# Editing a nanobody against a DUF35 domain-containing protein

The surface covered by this nanobody was a patch of strands and loops, together with the C-terminal tail, on a DUF35 domain-containing protein from Ramlibacter henchirensis. Structures and outcomes alike were computed, so every statement about binding is a prediction from a modeled interface.

Target: MQQPTPPKASVARVDAGAPQRPAYACSHCQACGFNNFPPADVCPKCWSEKAELQDLSSQGVLYSYTTIGSADALQYVGYVDLPENVRVFGLLNTKQAPVCGVPVTLSAVRAPGSGPCFVFDLTARQGA

Starting nanobody: EVQLVESGGGLVQAGGSLRLSCVASGISFSSFFMAWYRQPPGNERDWVATIKLDQTYYADSVKGRFTVSRDNAKNTLYLQMNSLEPEDTATYYCWDFLRDIWGQGTLVTVSS

A model of the two together, with the target as the first chain:
């Protein structure tokens, strides 16, 4: 059962009571500061083994999207750029095509299944 | 304490121009992700523009008329608004993605 992530400014984490949900976190290299998503034990930039998990910002910018599914059940999926300089793939919770560059907010983290684990809402309307 | 303060709003005739500023106090911009929103009277906040590092993005309703930019040395985000229309009347807010903080807003009124 998917648990919604918190709606506040803090980075959302996978709840402990929801088995097998992925972490919404990057690995932050303590040696060079590089952030890697998904988290890695060894920094791909400097090869340090001193990486620690760092929660990701719930707010990001839509980089690109596409559709999946059948004509009567289309879903939008895409890549979201985060302030931590990582890119996350997720479901875009919208009924109409979003505009690249629009702010999005993490609204849920789901267990692996038939679709993306991370769900993003549009932070506000996409201008009139 | 970290604050965002918008300024530059006012009354302007349709077809005119204004330049809004958003100054961060208490800290420097640590994120390259900032946005402008606006809230027309009696309506929800609408996205206007995003600046992400060197990339800028605009809502369709303002493309070609509005330009977002920043001056990191002055810790200031700008919104240059040209060819203003009465539909641009709103309170304009700047927003910092990383800290999820908003300014108090600056009112822009565009008269016909």
């Amino acid at each position: 059962m998917q648990q919604p992530t918190p709606p506040k400014a803090s980075v959302a984490r996978v709840d402990a009571g929801a088995p097998q949900r992925p972490a919404y976190a990057c690995s932050h290299c303590q040696a060079c500061g590089f952030n890697n998503f998904p988290p890695a034990d060894v920094c791909p930039k400097c090869w340090s083994e001193k990486a620690e998990l760092q929660d990701l910002s719930s707010q990001g910018v839509l980089y690109s999207y596409t559709t999946i599914g059948s004509a009567d059940a289309l879903q939008y999926v895409g890549y979201v750029d985060l302030p931590e300089n990582v890119r996350v793939f997720g479901l875009l919770n919208t009924k109409q095509a979003p505009v690249c560059g629009v702010p999005v907010t993490l609204s849920a983290v789901r267990a692996p299944g038939s679709g993306p684990c991370f769900v993003f809402d549009l932070t506000a309307r996409q201008g009139a | 304490e970290v604050q965002l303060v918008e300024s530059g709003g006012g009354l302007v005739q349709a077809g005119g121009s204004l330049r809004l500023s958003c100054v961060a106090s208490g800290i420097s911009f640590s994120s390259f992700f900032m946005a402008w929103y606006r809230q027309p009277p009696g309506n929800e906040r609408d996205w206007v523009a995003t600046i992400k590092l060197d990339q800028t993005y605009y809502a369709d309703s303002v493309k070609g008329r509005f330009t977002v930019s920043r001056d990191n040395a002055k810790n200031t985000l700008y919104l240059q608004m040209n060819s203003l229309e009465p539909e641009d009347t709103a309170t304009y807010y700047c927003w910092d993605f990383l800290r999820d903080i908003w300014g108090q807003g600056t009112l822009v009124t565009v008269s016909s």

Numbering runs sequentially along each chain, without an antibody scheme. Edited residues always belonged to the binder, and each variant was built from the running best and compared with it.

## Thr50→Arg/Leu98→Met

Thr50, in CDR2, touched the target's Val61 and hydrogen-bonded to its Gly101 backbone; Leu98, in CDR3, met the target's Pro83. The pair probably left the modeled binder holding on far less tightly. No reliable pose emerged. A long, charged arginine may not have fitted threonine's place, though neither edit was isolated.

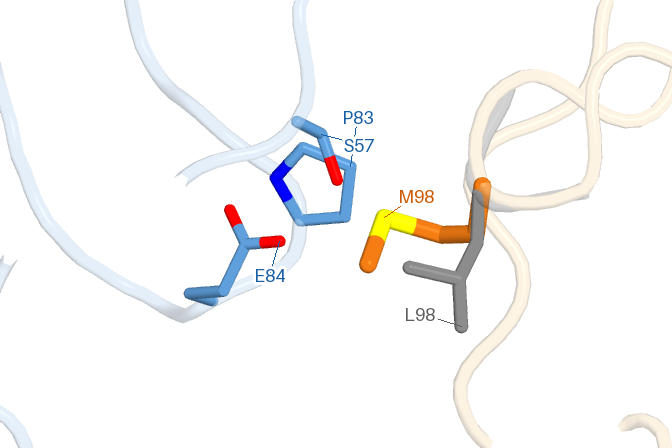
Leu98→Met, overlaid on the earlier pose near Ser57, Pro83 and Glu84, with the old side chain gray, the new orange and target residues blue. Only one of the repeated predictions is pictured each time, with dashes for its possible hydrogen bonds; the text goes by what most predictions agree on, which may be fewer bonds.

## Lys52→Asn/Arg99→Asn

Lys52, in CDR2, touched the target's Val61 and formed a salt bridge with Asp81, but lay near the like-charged Arg87. Arg99, in CDR3, had no lasting contact. Swapping in both asparagines gave a stronger predicted binder, the new running best. Asn52 only grazed Asp81, Asn99 stayed free, and the binder's Tyr57 gained Val61. Relief of charge repulsion may have outweighed the lost bridge.

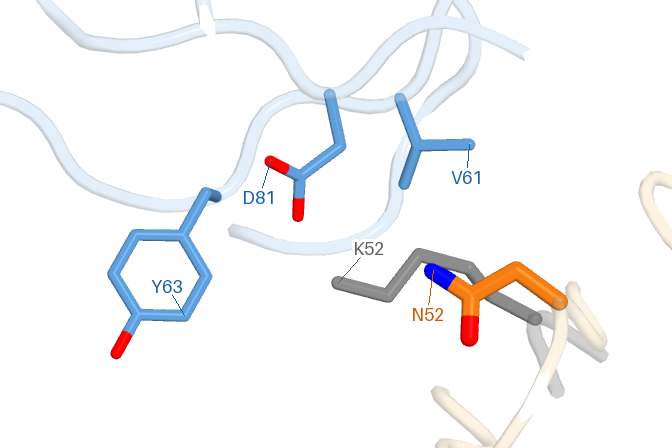
Lys52→Asn beside the target's Val61, Tyr63 and Asp81.

## Phe97→His

Phe97, in CDR3, lay against the target's Gln59, Gly60, Val61 and Pro103. Carrying histidine there, the modeled complex appeared far less stable, and the binder could not be placed with confidence. A polar ring presumably suited this largely nonpolar patch poorly.

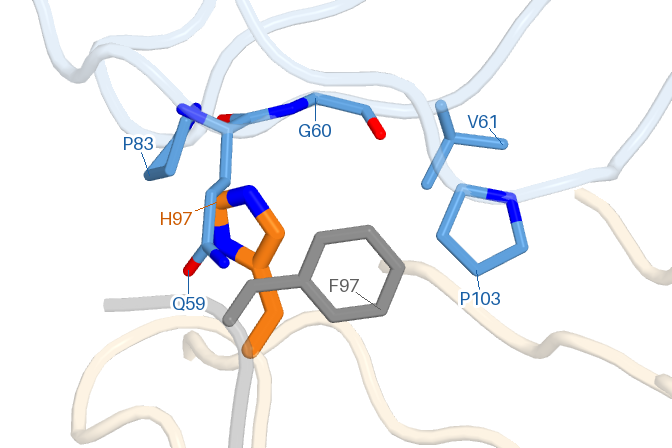
Phe97→His amid the target's Gln59, Val61 and Pro103.

## Phe33→Leu/Gln55→Phe

Phe33, in CDR1, covered the target's Val61, Asp81, Leu82 and Pro83; Gln55, in CDR2, brushed its Tyr63. This variant's predicted affinity was much lower. Phe55 settled against Tyr63, while Leu33 lost Asp81. Leucine's shorter reach may have mattered, but either edit could have been responsible.

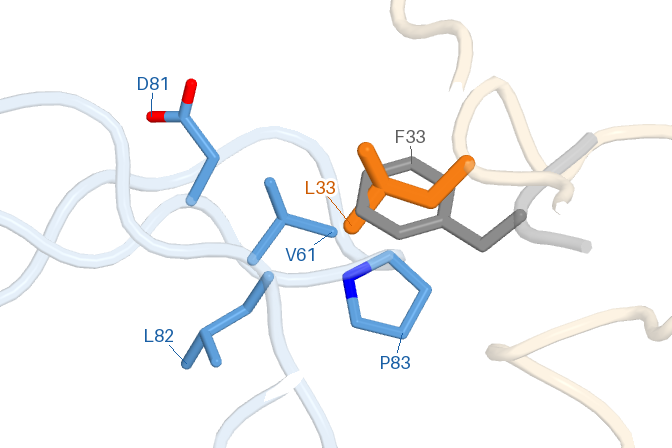
Phe33→Leu beside the target's Val61, Asp81 and Pro83.

## Tyr57→Phe/Phe97→Trp

Tyr57, in CDR2, rested on the target's Val61, Cys100 and Gly101, and Phe97 on the patch around Gly60. With these edits introduced, computed affinity fell sharply, leaving no dependable pose. Tryptophan may have been too bulky, or the tyrosine hydroxyl may have been missed.

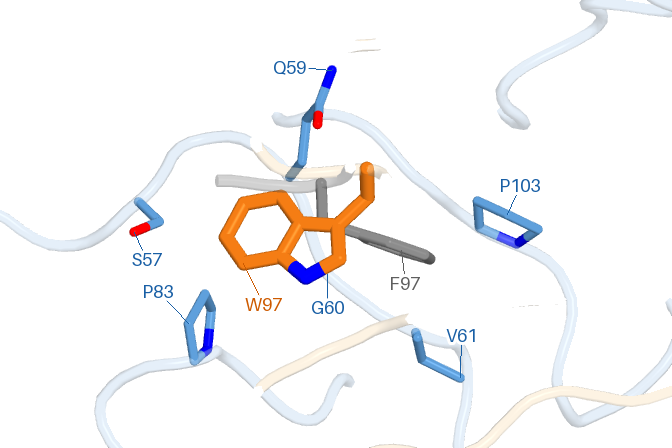
Phe97→Trp near the target's Gln59, Val61 and Pro103.

## Asp100→Leu

Asp100, in CDR3, only skimmed the target's Gln59. The leucine variant showed reduced predicted binding. Leu100 pressed against Gln59, but the binder's Trp47 lost a backbone hydrogen bond to the target's Arg125, and its Trp95 left Pro103. The local gain apparently cost better contacts elsewhere.

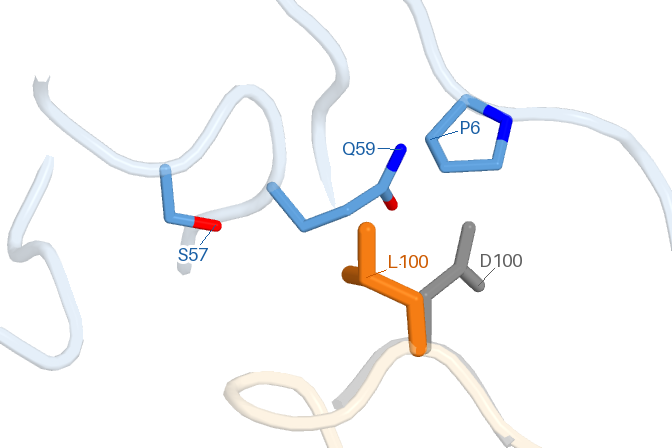
Asp100→Leu near the target's Ser57 and Gln59, with the old binder overlaid on the new pose.

## Phe33→Lys/Trp95→Tyr

Phe33 spanned the target's Val61 and Asp81 to Pro83, while Trp95, at the base of CDR3, touched its Gln59, Pro103 and Thr123. In the model, the pair probably loosened binding greatly. Lys33 hydrogen-bonded to the target's Asn85 but abandoned Val61 and Pro83, and Tyr95 just reached Gln59. Trading nonpolar cover for a charge at position 33 was a plausible cause.

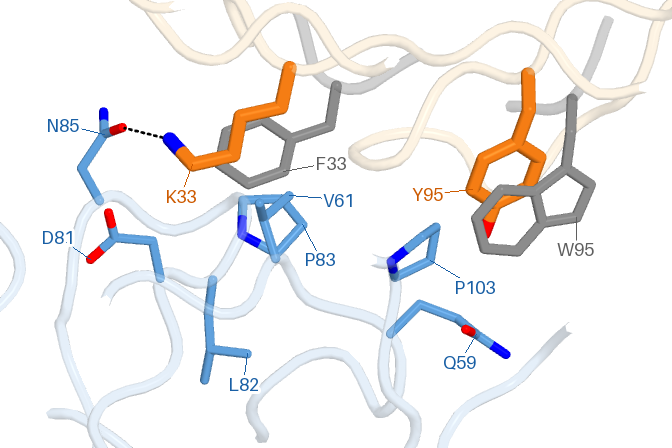
Phe33→Lys/Trp95→Tyr with the target's Gln59, Val61, Pro83 and Asn85.

## Thr50→Val/Phe97→His

Thr50 bonded to the target's Gly101 backbone, and both it and Phe97 touched Val61. Swapping in valine and histidine made a much weaker predicted binder, without a trustworthy pose. Valine lacks threonine's hydrogen-bonding hydroxyl, but His97 alone had already produced such a loss, so valine's effect remained unknown.

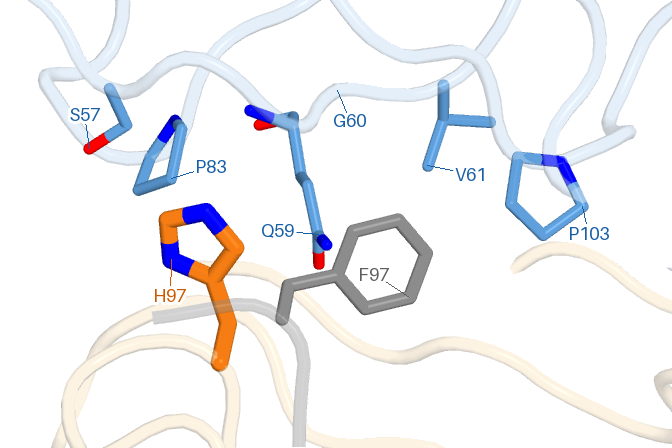
Phe97→His near the target's Gly60, Val61 and Pro103.

## Phe33→Met/Leu98→Met

Phe33 covered the target's Val61 and Asp81 to Pro83, while Leu98 by now only brushed its Ser57. Carrying both methionines, the modeled complex appeared more stable and became the running best. Met33 kept all of phenylalanine's partners, and Met98 reached Pro83. Flexible nonpolar chains may have followed this loop more closely. The result also cast suspicion on Arg50 in the first variant.

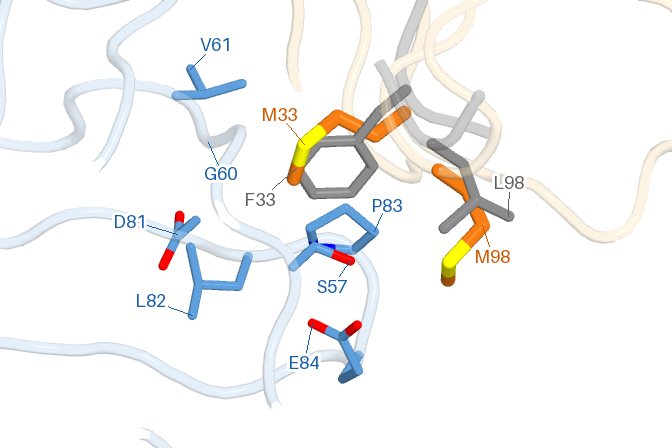
Phe33→Met/Leu98→Met around the target's Val61, Asp81 and Pro83.

## Trp95→His

Trp95 leaned on the target's Gln59 and Pro103. The histidine variant's predicted affinity was higher, and it was carried forward. His95 hardly touched Gln59, but the binder's Met33 gained Gly60. Its framework residues Arg45 and Trp47 formed backbone hydrogen bonds with the target's Gln126 and Ala124, replacing one to Arg125. The smaller ring perhaps let the tail settle differently.

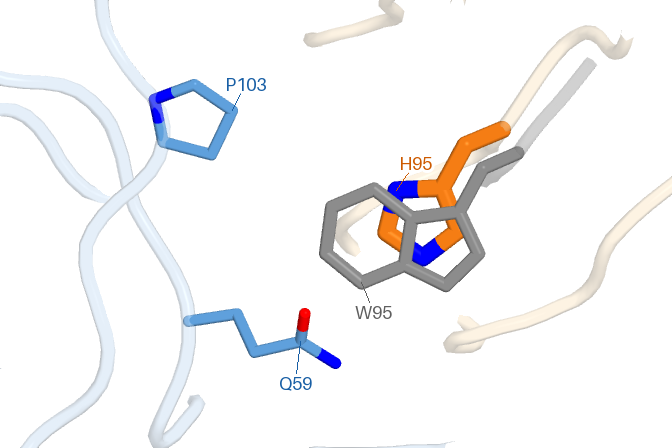
Trp95→His beside the target's Gln59 and Pro103.

## Tyr57→Arg/Phe97→Met

Tyr57 touched the target's Cys100 and Gly101; Phe97 now reached Pro83 as well as its earlier partners. With arginine and methionine introduced, computed affinity fell. Arg57 kept only Gly101, and Met97 lost Gly60 and Pro83 despite gaining a backbone hydrogen bond to the target's Ser57. Thinner packing and the loss of the new tail bonds may both have contributed.

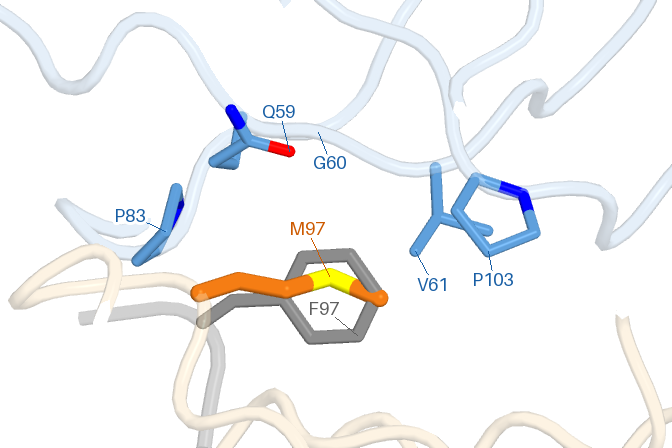
Phe97→Met amid the target's Gln59, Val61 and Pro103.

## Thr50→Asn/Asp100→His

Thr50 touched the target's Val61 and bonded to its Gly101 backbone, and Asp100 now hydrogen-bonded to Gln59. This variant showed weaker predicted binding. Both replacements preserved those interactions, and although the binder's Trp47 lost Val99, the contacts offered no clear explanation.

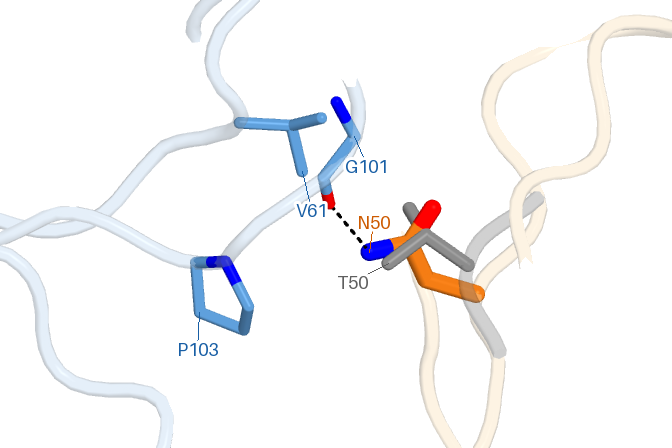
Thr50→Asn beside the target's Val61, Gly101 and Pro103.

## Leu53→Phe/Tyr58→Leu

These CDR2 residues grazed the target's Asn85 and Val99, respectively. The edits probably left the modeled binder holding on about as tightly, and were not kept. Phe53 rested on Asn85, while Leu58 stayed marginal, suggesting that both positions were peripheral.

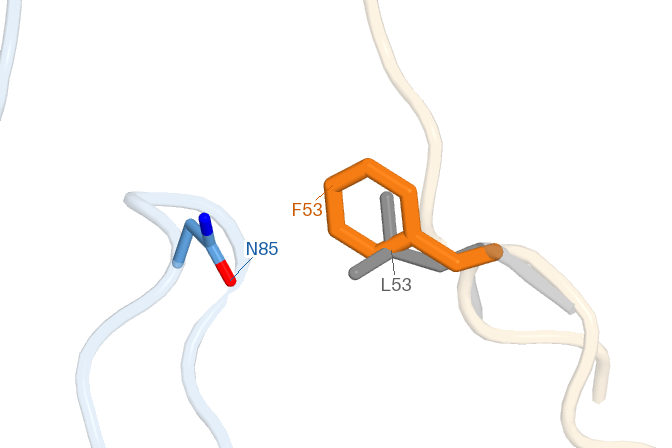
Leu53→Phe next to the target's Asn85.

## Asn52→Ser/Phe97→Leu

Asn52 skimmed the target's Asp81, and Phe97 filled the patch between Gln59, Pro83 and Pro103. Swapping in serine and leucine gave a roughly equal predicted binder, so the running best stood. Ser52 made no lasting contact and Leu97 kept only Gln59 and Gly60. New contacts between the binder's Tyr37 and the target's tail may have compensated.

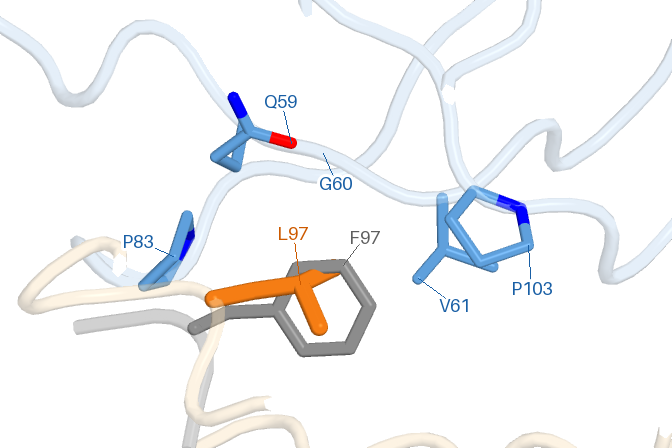
Phe97→Leu near the target's Gln59, Gly60 and Val61.

## Met98→Trp

Met98 lay on the target's Pro83 and Glu84. Carrying tryptophan, the modeled complex appeared about as stable, and the edit was not adopted. Trp98 touched the same residues, so this edge apparently had room for bulk without rewarding it.

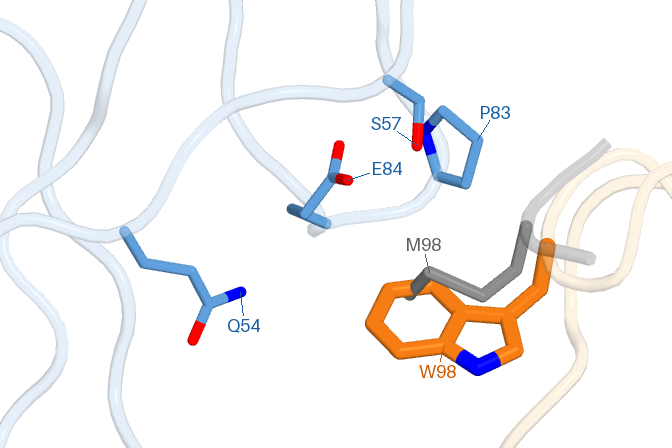
Met98→Trp beside the target's Pro83 and Glu84.

## Met33→Phe/Leu53→Lys

Met33 covered the target's Gly60, Val61 and Asp81 to Pro83; Leu53 brushed its Asn85. Predicted affinity seemed essentially the same, and the running best remained. Phe33 lost only Gly60, and Lys53 hydrogen-bonded to Asn85. Either nonpolar residue could apparently serve at position 33, unless the new bond masked a cost.

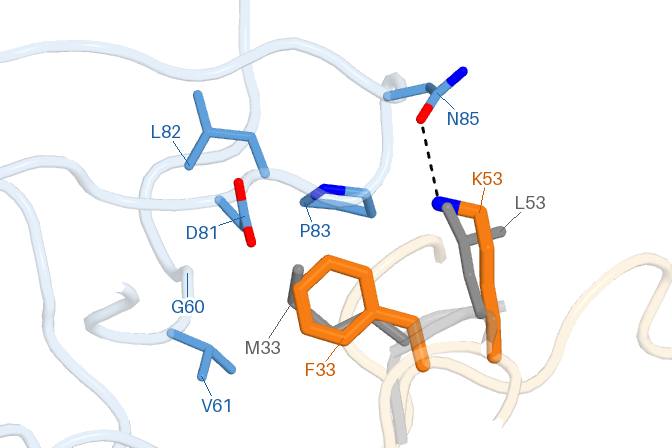
Met33→Phe/Leu53→Lys with the target's Val61, Pro83 and Asn85.

## Asn52→Ile

Asn52 sat just within reach of the target's Asp81. With isoleucine introduced, computed affinity dropped steeply, and no convincing pose was found. Lysine, asparagine and serine had all been accommodated, so a branched, nonpolar side chain probably fitted badly beside the carboxylate.

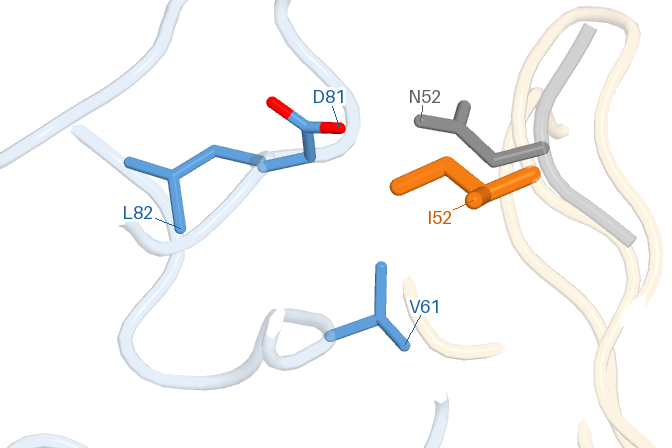
Asn52→Ile near the target's Val61, Asp81 and Leu82.

## Tyr57→Trp/Phe97→Trp

Tyr57 lay on the target's Cys100 and Gly101, and Phe97 on the patch around Val61. The double tryptophan variant showed greatly reduced predicted binding and no well-defined pose. Both variants containing Trp97 fared this way, suggesting crowding, although each also altered position 57.

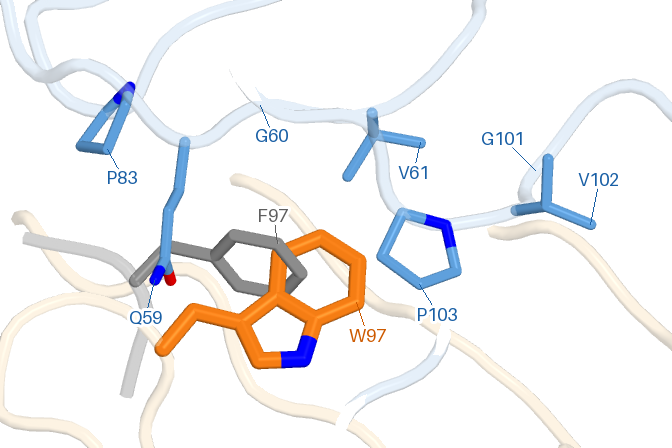
Phe97→Trp amid the target's Val61, Pro83 and Pro103.

## What the target wants from a binder

The best design carried Phe33→Met/Lys52→Asn/Trp95→His/Leu98→Met/Arg99→Asn. It had a confidently modeled interface and was predicted to bind far better than the starting nanobody.

Final nanobody: EVQLVESGGGLVQAGGSLRLSCVASGISFSSFMMAWYRQPPGNERDWVATINLDQTYYADSVKGRFTVSRDNAKNTLYLQMNSLEPEDTATYYCHDFMNDIWGQGTLVTVSS

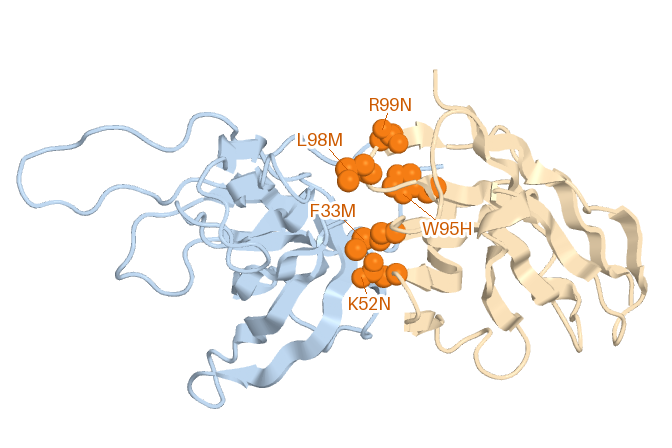
The final complex, with the target pale blue, the binder pale orange and side chains differing from the start as orange spheres.

The predictions favored nonpolar cover over the target's Val61, Pro83 and Pro103: methionine or phenylalanine at binder position 33, phenylalanine or possibly leucine at 97, and methionine or tryptophan at 98. Binder Thr50 and Tyr57 held the region around the target's Gly101, and no variant replacing either matched the running best. The unedited framework also carried the interface, with Trp47 against the target's Val99 and Gly101 to Pro103, Asp46 paired with Arg125, and backbone hydrogen bonds along the tail.

Elsewhere on the binder, the predictions favored a small, neutral polar residue at 52, histidine over tryptophan at 95, and aspartate at 100. They argued against His97, Ile52 and Leu100, each tested alone, and less directly against Trp97, Arg50, Leu33 and Lys33.